# Tuning a nanobody against a bacterial methyltransferase domain protein

The target is a bacterial methylated-DNA-[protein]-cysteine S-methyltransferase DNA binding domain-containing protein.

Target sequence: MNFYERVYELVRRIPAGKCASYGQLALMLGNPRASRAVGYAMRACRTPGVPCHRVVRADGSTTPAFGPGVQRAMLEAEGVPFTADGRVELGGCRWDGA

Starting nanobody, numbered sequentially along the chain: QVQLVESGGGLVQAGGSLRLSCAASGYTSSIIAMGWFRQAPGKEREGVAAMLFAGDKKLYADSVKGRFTISRDKGKNTVYLQMDSLKPEDTATYYCAAMTERYPGGHFDQWGQGTQVTVSS

Folding the sequences together gives this model.
Amino acid sequence: MNFYERVYELVRRIPAGKCASYGQLALMLGNPRASRAVGYAMRACRTPGVPCHRVVRADGSTTPAFGPGVQRAMLEAEGVPFTADGRVELGGCRWDGA
Amino acid sequence: QVQLVESGGGLVQAGGSLRLSCAASGYTSSIIAMGWFRQAPGKEREGVAAMLFAGDKKLYADSVKGRFTISRDKGKNTVYLQMDSLKPEDTATYYCAAMTERYPGGHFDQWGQGTQVTVSS
């Protein structure tokens, strides 16, 4: 299983209402320095059923790559809390890896 | 699977208006969102407006709020972008995009060919 496939299998496990950071996923894959490579894998994702919107930056910021406010809107519909400055409040929704 | 056809682009003077249309055909029951993206030469593609079909949630980039309006014809899987108070900075190729339930993680996976919008000063 190549690195990209390993990323997608891991992200598929993130439940609705939870989030993970790129660095958290890199650590869980056994290489804490691979967060940029995780980001590349997420941008390249063509695999059905991968909830890419549940992956955010370590500071809780979302990406405009999903379109304007789309990642936030999807996360809010799943019950993910946001701070007043528009970041995911990871203390309330960080995925524990289970 | 899904085909997207844009229309309505053109040349307009600053302060003017254009209305873009995007008609979806094919396996349209799979569409869960549609949106508009734009790309000017030498710049990254950026999201302009999107509509999530569940709840008809409309989303806009800050640069276009109050000037652009996304809407849809619910019976025909057609979305529109009404562009008012156009500025030279709005000059770009505008792409319609669709998100299908195949990629519910926020990927727009179906794309139109693009239509040119040019705003002269």

All structures and binding effects here are computed predictions, not experimental measurements.

## 1. P104G+G105L

Problem: In the nanobody's CDR3, Pro104 grazes the target, while Gly105 makes a backbone hydrogen bond with target His53. What does P104G+G105L do?

Solution: This mutant is expected to be a stronger binder and becomes the running best. Leu105 rests against target Gly49, Val50, Pro51 and His53, bonding backbone to backbone with Val50, Cys52 and His53. Gly104 bonds to target Thr47. Added flexibility and nonpolar surface may both help.

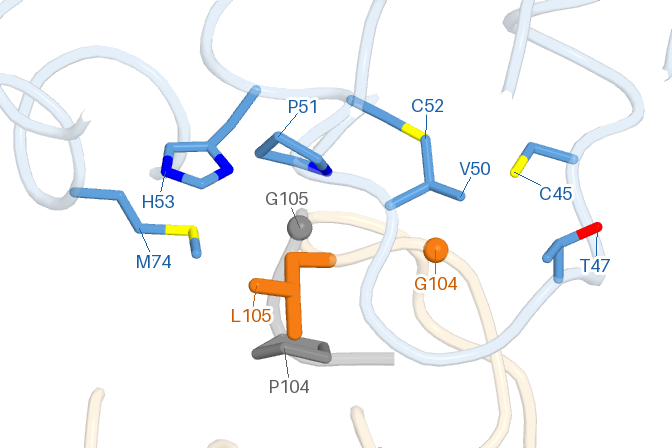
P104G+G105L near target Thr47, Val50 and His53, with old side chains gray, new ones orange and target residues blue. In every panel, a dashed line is a polar contact in that particular model; some don't hold up in repeat predictions, and the text doesn't count them.

## 2. R102Y+Y103L+G104L

Problem: Arg102 skims target Arg46 to Pro48, Tyr103 hydrogen-bonds to Arg46, and Gly104 bonds to Thr47. How does R102Y+Y103L+G104L fare?

Solution: The trio is predicted to be very harmful, with no reliable binding pose. Leucine may crowd the turn at 104, though the mutations cannot be separated.

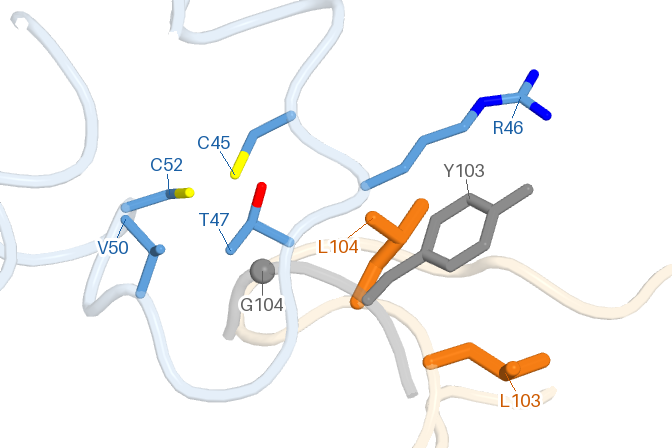
Y103L+G104L overlaid on the earlier pose, near target Arg46 and Thr47.

## 3. L52E+L105Y+H107Y

Problem: CDR2's Leu52 touches target Ala73, and Leu105 lines the Gly49 to His53 stretch. His107 contacts target Arg43, Cys52, Phe66 and the Met42 backbone. What about L52E+L105Y+H107Y?

Solution: Expect a much weaker binder, which the model cannot place convincingly. Two bulky rings and a charge at a nonpolar contact are all suspects.

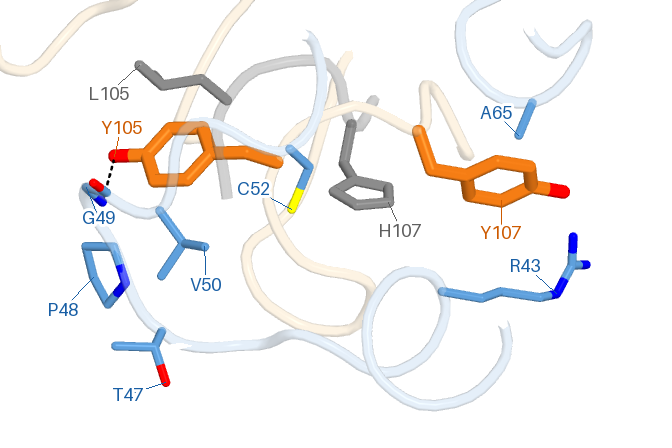
L105Y+H107Y near target Arg43, Val50 and Cys52.

## 4. K57L+L59F

Problem: In CDR2, Lys57 brushes target Ala73, and Leu59 leans on Val70 and Ala73. Does K57L+L59F suit this helix?

Solution: The pair is predicted to be very harmful, leaving the pose uncertain. Extra hydrophobicity apparently is not enough; phenylalanine may fit poorly.

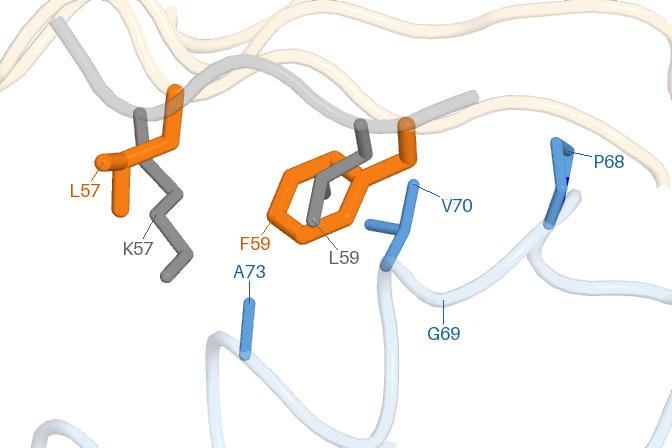
K57L+L59F near target Val70 and Ala73.

## 5. L52Q+G104D

Problem: Leu52 meets target Ala73, and Gly104 bonds to the Thr47 backbone. What follows from L52Q+G104D?

Solution: A much weaker binder is expected, and no dependable complex emerges. Either losing a nonpolar contact or restricting the glycine turn could be responsible.

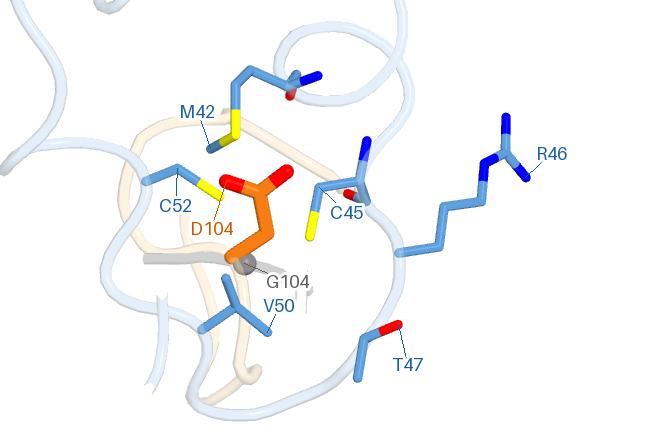
G104D overlaid on the earlier pose, near target Cys45 and Thr47.

## 6. Y103G+L105G

Problem: Tyr103 lies against target Arg46, and Leu105 against Gly49 to His53. What happens with Y103G+L105G?

Solution: The change is predicted to be harmful. Gly105 keeps backbone bonds to target Val50 and His53, but the Cys52 bond, leucine's packing and Gly104's bond to Thr47 disappear. Gly103 only grazes target Cys45, so reduced contact plausibly explains the decline.

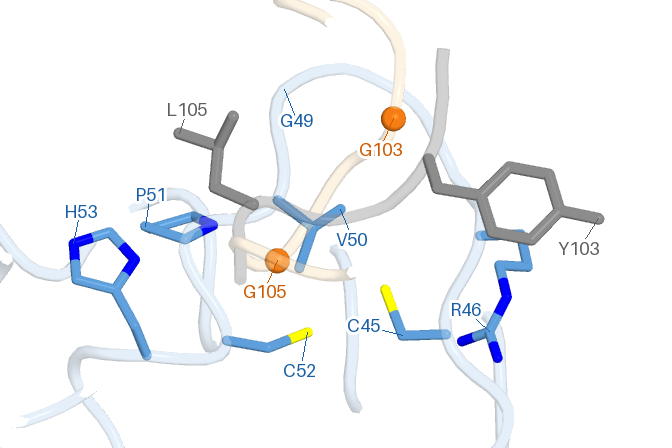
Y103G+L105G near target Arg46, Val50 and His53.

## 7. E101S+R102D+Y103G

Problem: Glu101 and Arg102 lightly touch the target loop around Pro48, while Tyr103 bonds to Arg46. How does E101S+R102D+Y103G compare?

Solution: This one is expected to be a stronger binder and is the new running best. All three new residues make only glancing contact, and nanobody His107 gains target Cys45. Contacts explain little, though aspartate may suit target Arg46 better than another arginine does.

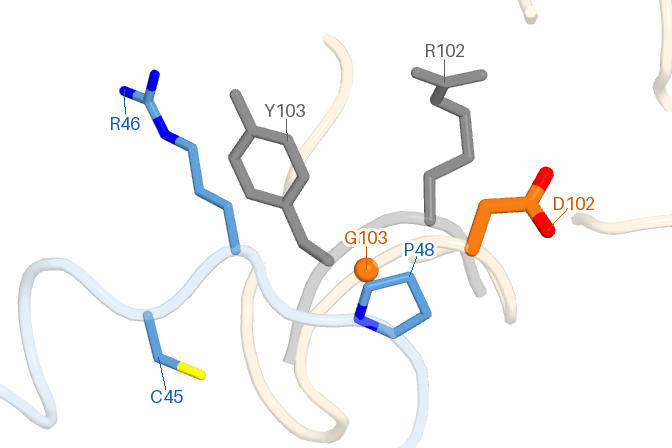
R102D+Y103G near target Cys45, Arg46 and Pro48.

## 8. L59V+M99V+L105Q

Problem: Leu59 covers target Gly69, Val70 and Ala73, CDR3's Met99 meets Met74, and Leu105 lies along Gly49 to His53. What does L59V+M99V+L105Q bring?

Solution: It is predicted to be very harmful, without a trustworthy pose. Shorter or more polar side chains probably weaken these nonpolar contacts.

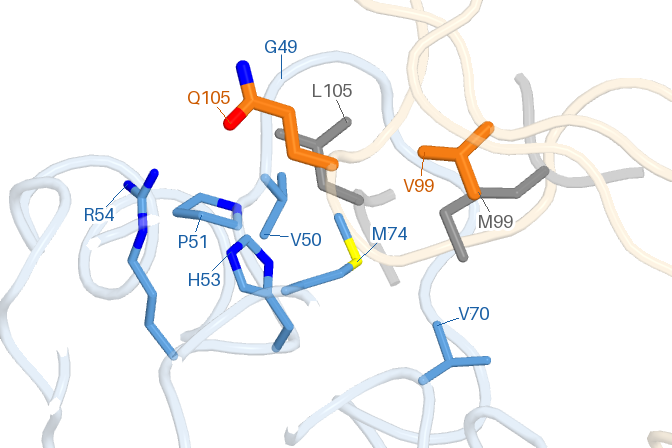
M99V+L105Q near target Val50, His53 and Met74.

## 9. G106I+H107M

Problem: Gly106 skims target His53, Phe66 and Met74, while His107 reaches Met42, Arg43, Cys45, Cys52 and Phe66. Is there room for G106I+H107M?

Solution: The mutant is expected to be a much weaker binder. Ile106 meets target Val50 and Pro51, and Met107 retains Cys52 and Phe66. Nanobody Leu105, however, loses Pro51 and its bonds to Val50 and Cys52, suggesting that isoleucine displaces it.

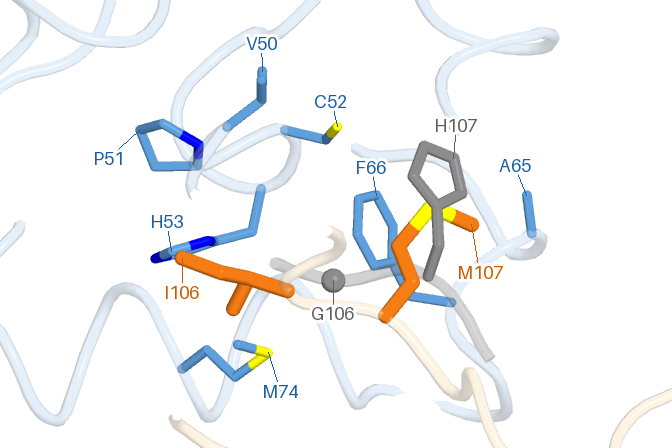
G106I+H107M near target Val50, Pro51 and Phe66.

## 10. L52F+L59R+F108L

Problem: Leu52 and Leu59 share target Ala73, and CDR3's Phe108 rests on target Phe66. What comes of L52F+L59R+F108L?

Solution: Together they are predicted to be very harmful, and the binding mode is unresolved. A charge against the nonpolar helix or the lost aromatic pairing may be to blame.

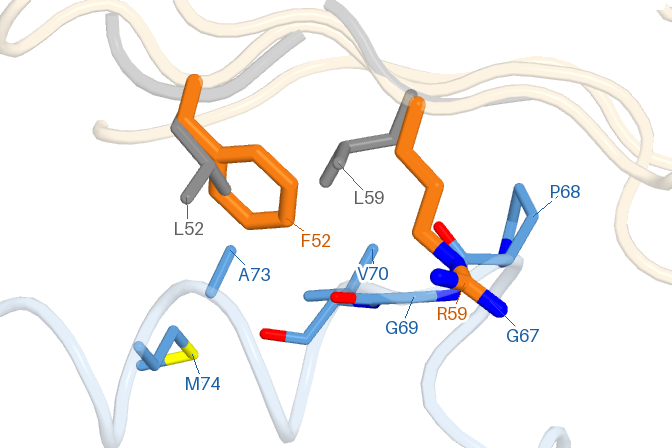
L52F+L59R overlaid on the earlier pose, near target Val70 and Ala73.

## 11. L59G+G103D+G104S

Problem: Leu59 covers target Gly69, Val70 and Ala73, while Gly103 and Gly104 skirt the loop around Arg46. How about L59G+G103D+G104S?

Solution: A far weaker binder is expected, with no credible placement. The mutant removes a hydrophobic contact and probably stiffens the turn, and either could matter.

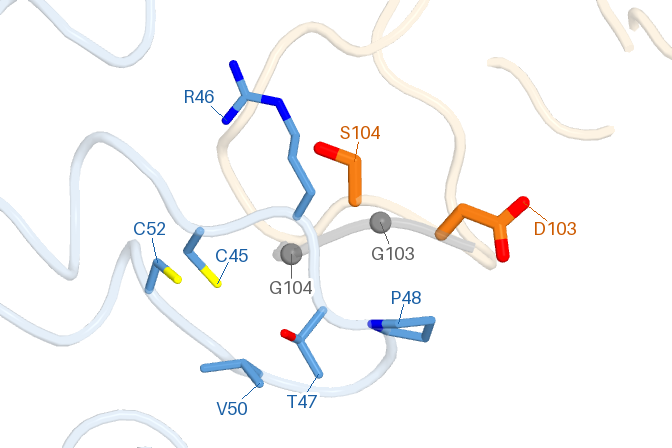
G103D+G104S near target Arg46, Thr47 and Pro48.

## 12. L105R

Problem: Leu105 contacts target Gly49 to His53 through both side chain and backbone. What does L105R change?

Solution: Arginine is predicted to be harmful. The backbone bonds survive, but the packing goes and the new charge sits near target Arg54. Lost nonpolar contact and repulsion likely both contribute.

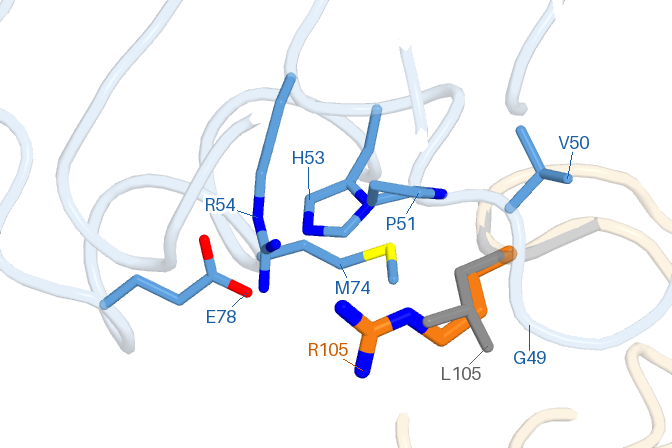
L105R near target Val50, His53 and Arg54.

## 13. G103A

Problem: Gly103 passes lightly over target Arg46 to Gly49. Does the single methyl group of G103A matter?

Solution: The result is expected to be a weaker binder, even though Ala103 gains contact with target Arg46. The loop may prefer a backbone shape that glycine adopts more easily.

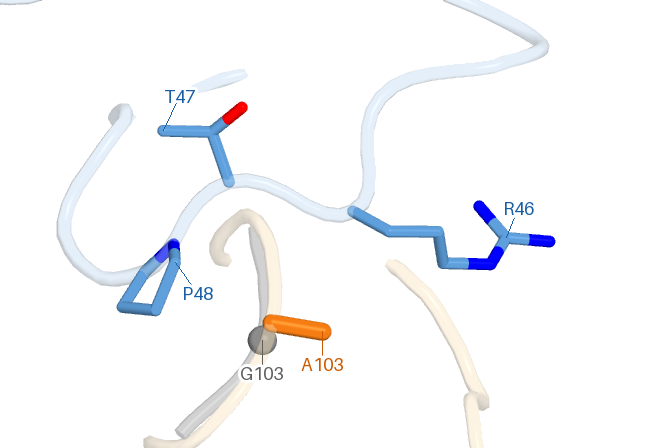
G103A near target Arg46, Thr47 and Pro48.

## 14. A50Y

Problem: CDR2's Ala50 sits against target Pro68. What is the effect of A50Y?

Solution: This mutation alone is predicted to be very harmful, leaving no reliable pose. Where alanine already reaches the target, a ring probably cannot fit.

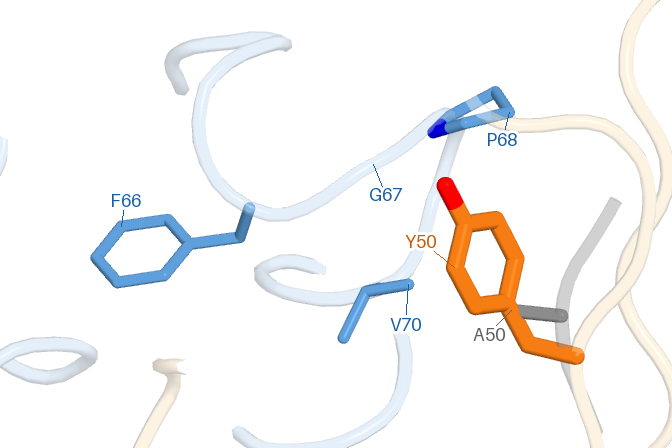
A50Y near target Gly67, Pro68 and Val70.

## 15. A50M+G106I

Problem: Ala50 touches target Pro68, and Gly106 skims His53, Phe66 and Met74. How does A50M+G106I do?

Solution: Expect a much weaker binder with an uncertain pose. Methionine is flexible, but both mutations add bulk where space seems scarce.

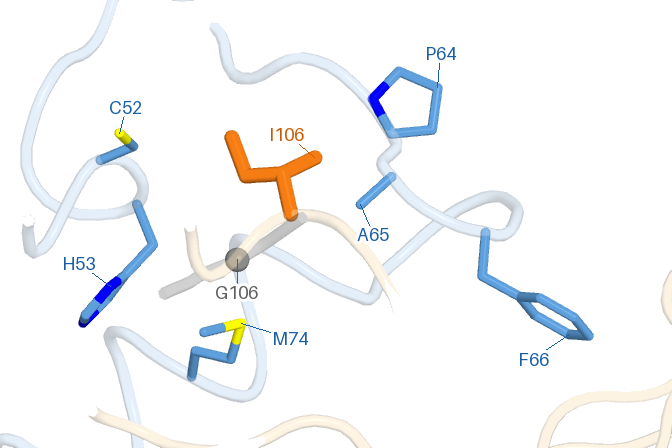
G106I near target His53, Phe66 and Met74.

## 16. G106E

Problem: Gly106 lies close to target His53, Phe66 and Met74. What does G106E do by itself?

Solution: Glutamate is predicted to be very harmful, and no convincing complex forms. Together with the isoleucine mutants, this suggests little room for a side chain; burying a charge could add to the cost.

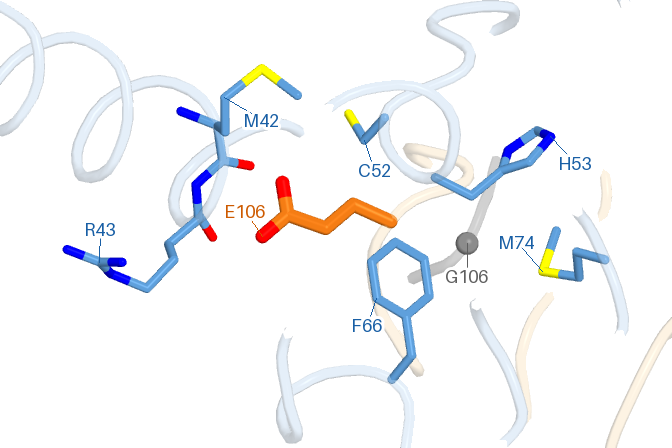
G106E near target His53, Phe66 and Met74.

## 17. F108T

Problem: Phe108 rests on target Phe66. How does F108T compare?

Solution: It is expected to be a weaker binder. Thr108 only grazes target Ala65 and Phe66, while nanobody Leu105 loses Pro51 and His107 loses Phe66. The ring seems to brace its neighbors too.

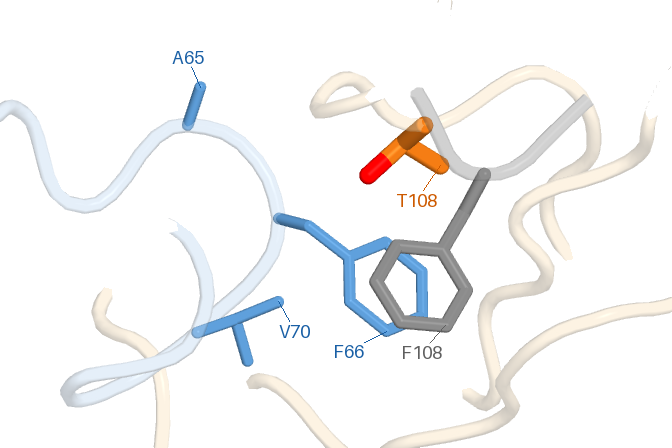
F108T near target Ala65, Phe66 and Val70.

## 18. H107V

Problem: His107 bonds to the target's Met42 backbone and contacts Arg43, Cys45, Cys52 and Phe66. What happens with H107V?

Solution: Valine is predicted to be helpful, and this mutant becomes the running best. Val107 keeps only target Cys52. Nanobody Asp109 gains target Arg46, while Leu52 leaves Ala73. A compact, nonpolar residue may let the loop settle better despite touching less.

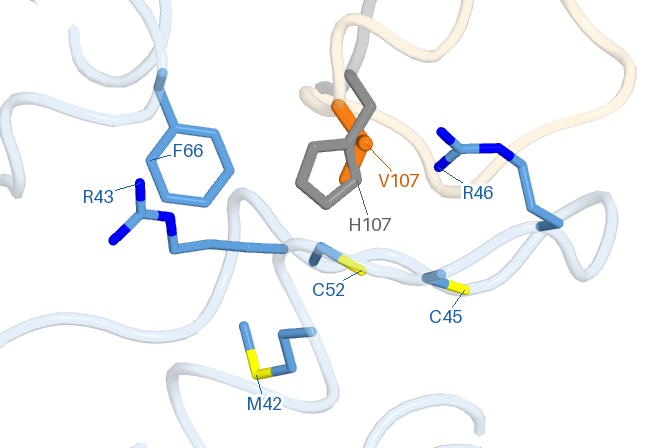
H107V near target Arg43, Arg46 and Cys52.

## 19. D102K+L105G

Problem: Asp102 brushes target Arg46 to Pro48, and Leu105 lines Gly49 to His53. What does D102K+L105G give?

Solution: A weaker binder is expected. Gly105 retains the backbone bonds but lacks leucine's packing, and Lys102 stays peripheral. Positive charge near target Arg46 may also hurt.

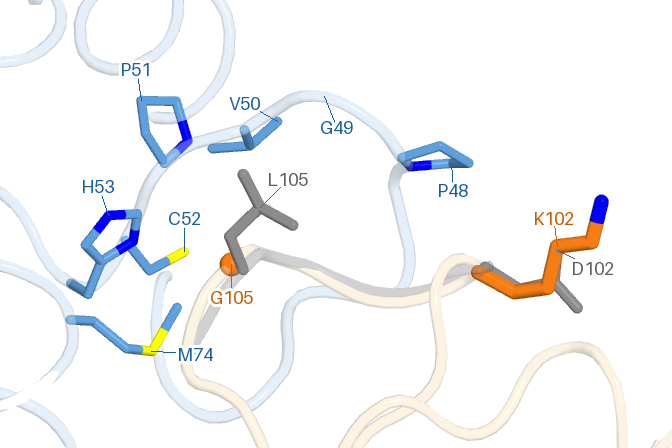
D102K+L105G near target Pro48, Val50 and His53.

## What this target wants

The overall best is mutant 18, carrying E101S+R102D+Y103G+P104G+G105L+H107V. It is expected to be a much stronger binder than the start, although its modelled interface is only moderately confident.

Final sequence: QVQLVESGGGLVQAGGSLRLSCAASGYTSSIIAMGWFRQAPGKEREGVAAMLFAGDKKLYADSVKGRFTISRDKGKNTVYLQMDSLKPEDTATYYCAAMTSDGGLGVFDQWGQGTQVTVSS

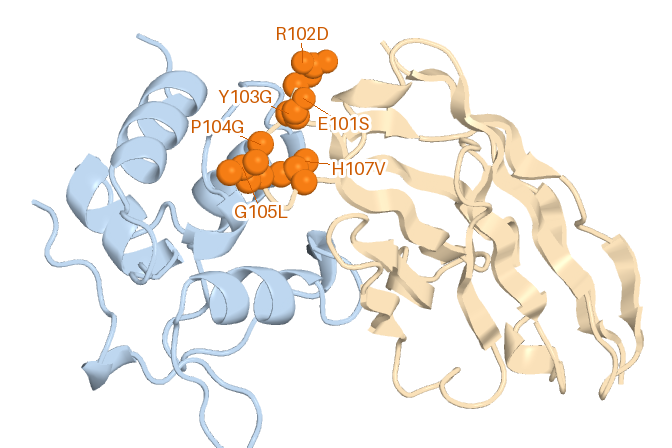
The final complex, with the target pale blue, the nanobody pale orange and side chains that differ from the start as orange spheres.

The predictions favor a CDR3 whose backbone pairs with target Val50, Cys52 and His53, anchored by nonpolar Leu105. Around it, they favor glycines at 103 and 106, and probably at 104, which now bonds to target Cys45. Compact Val107 suits target Cys52, aromatic Phe108 suits Phe66, and Asp109 meets Arg46.

A second, largely nonpolar patch places nanobody Phe37 on target Gly67, small Ala50 on Pro68, Leu59 on Gly69, Val70 and Ala73, Lys57 on Ala73, and Met99 on Met74. Evidence for Lys57, Leu59 and Met99 comes only from combined mutations, and Phe37 is untested.

The models argue against bulk at 50 or 106, positive charge at 105, and stripping the side chain from 105 or the ring from 108. Here, fit appears to matter more than extra contact.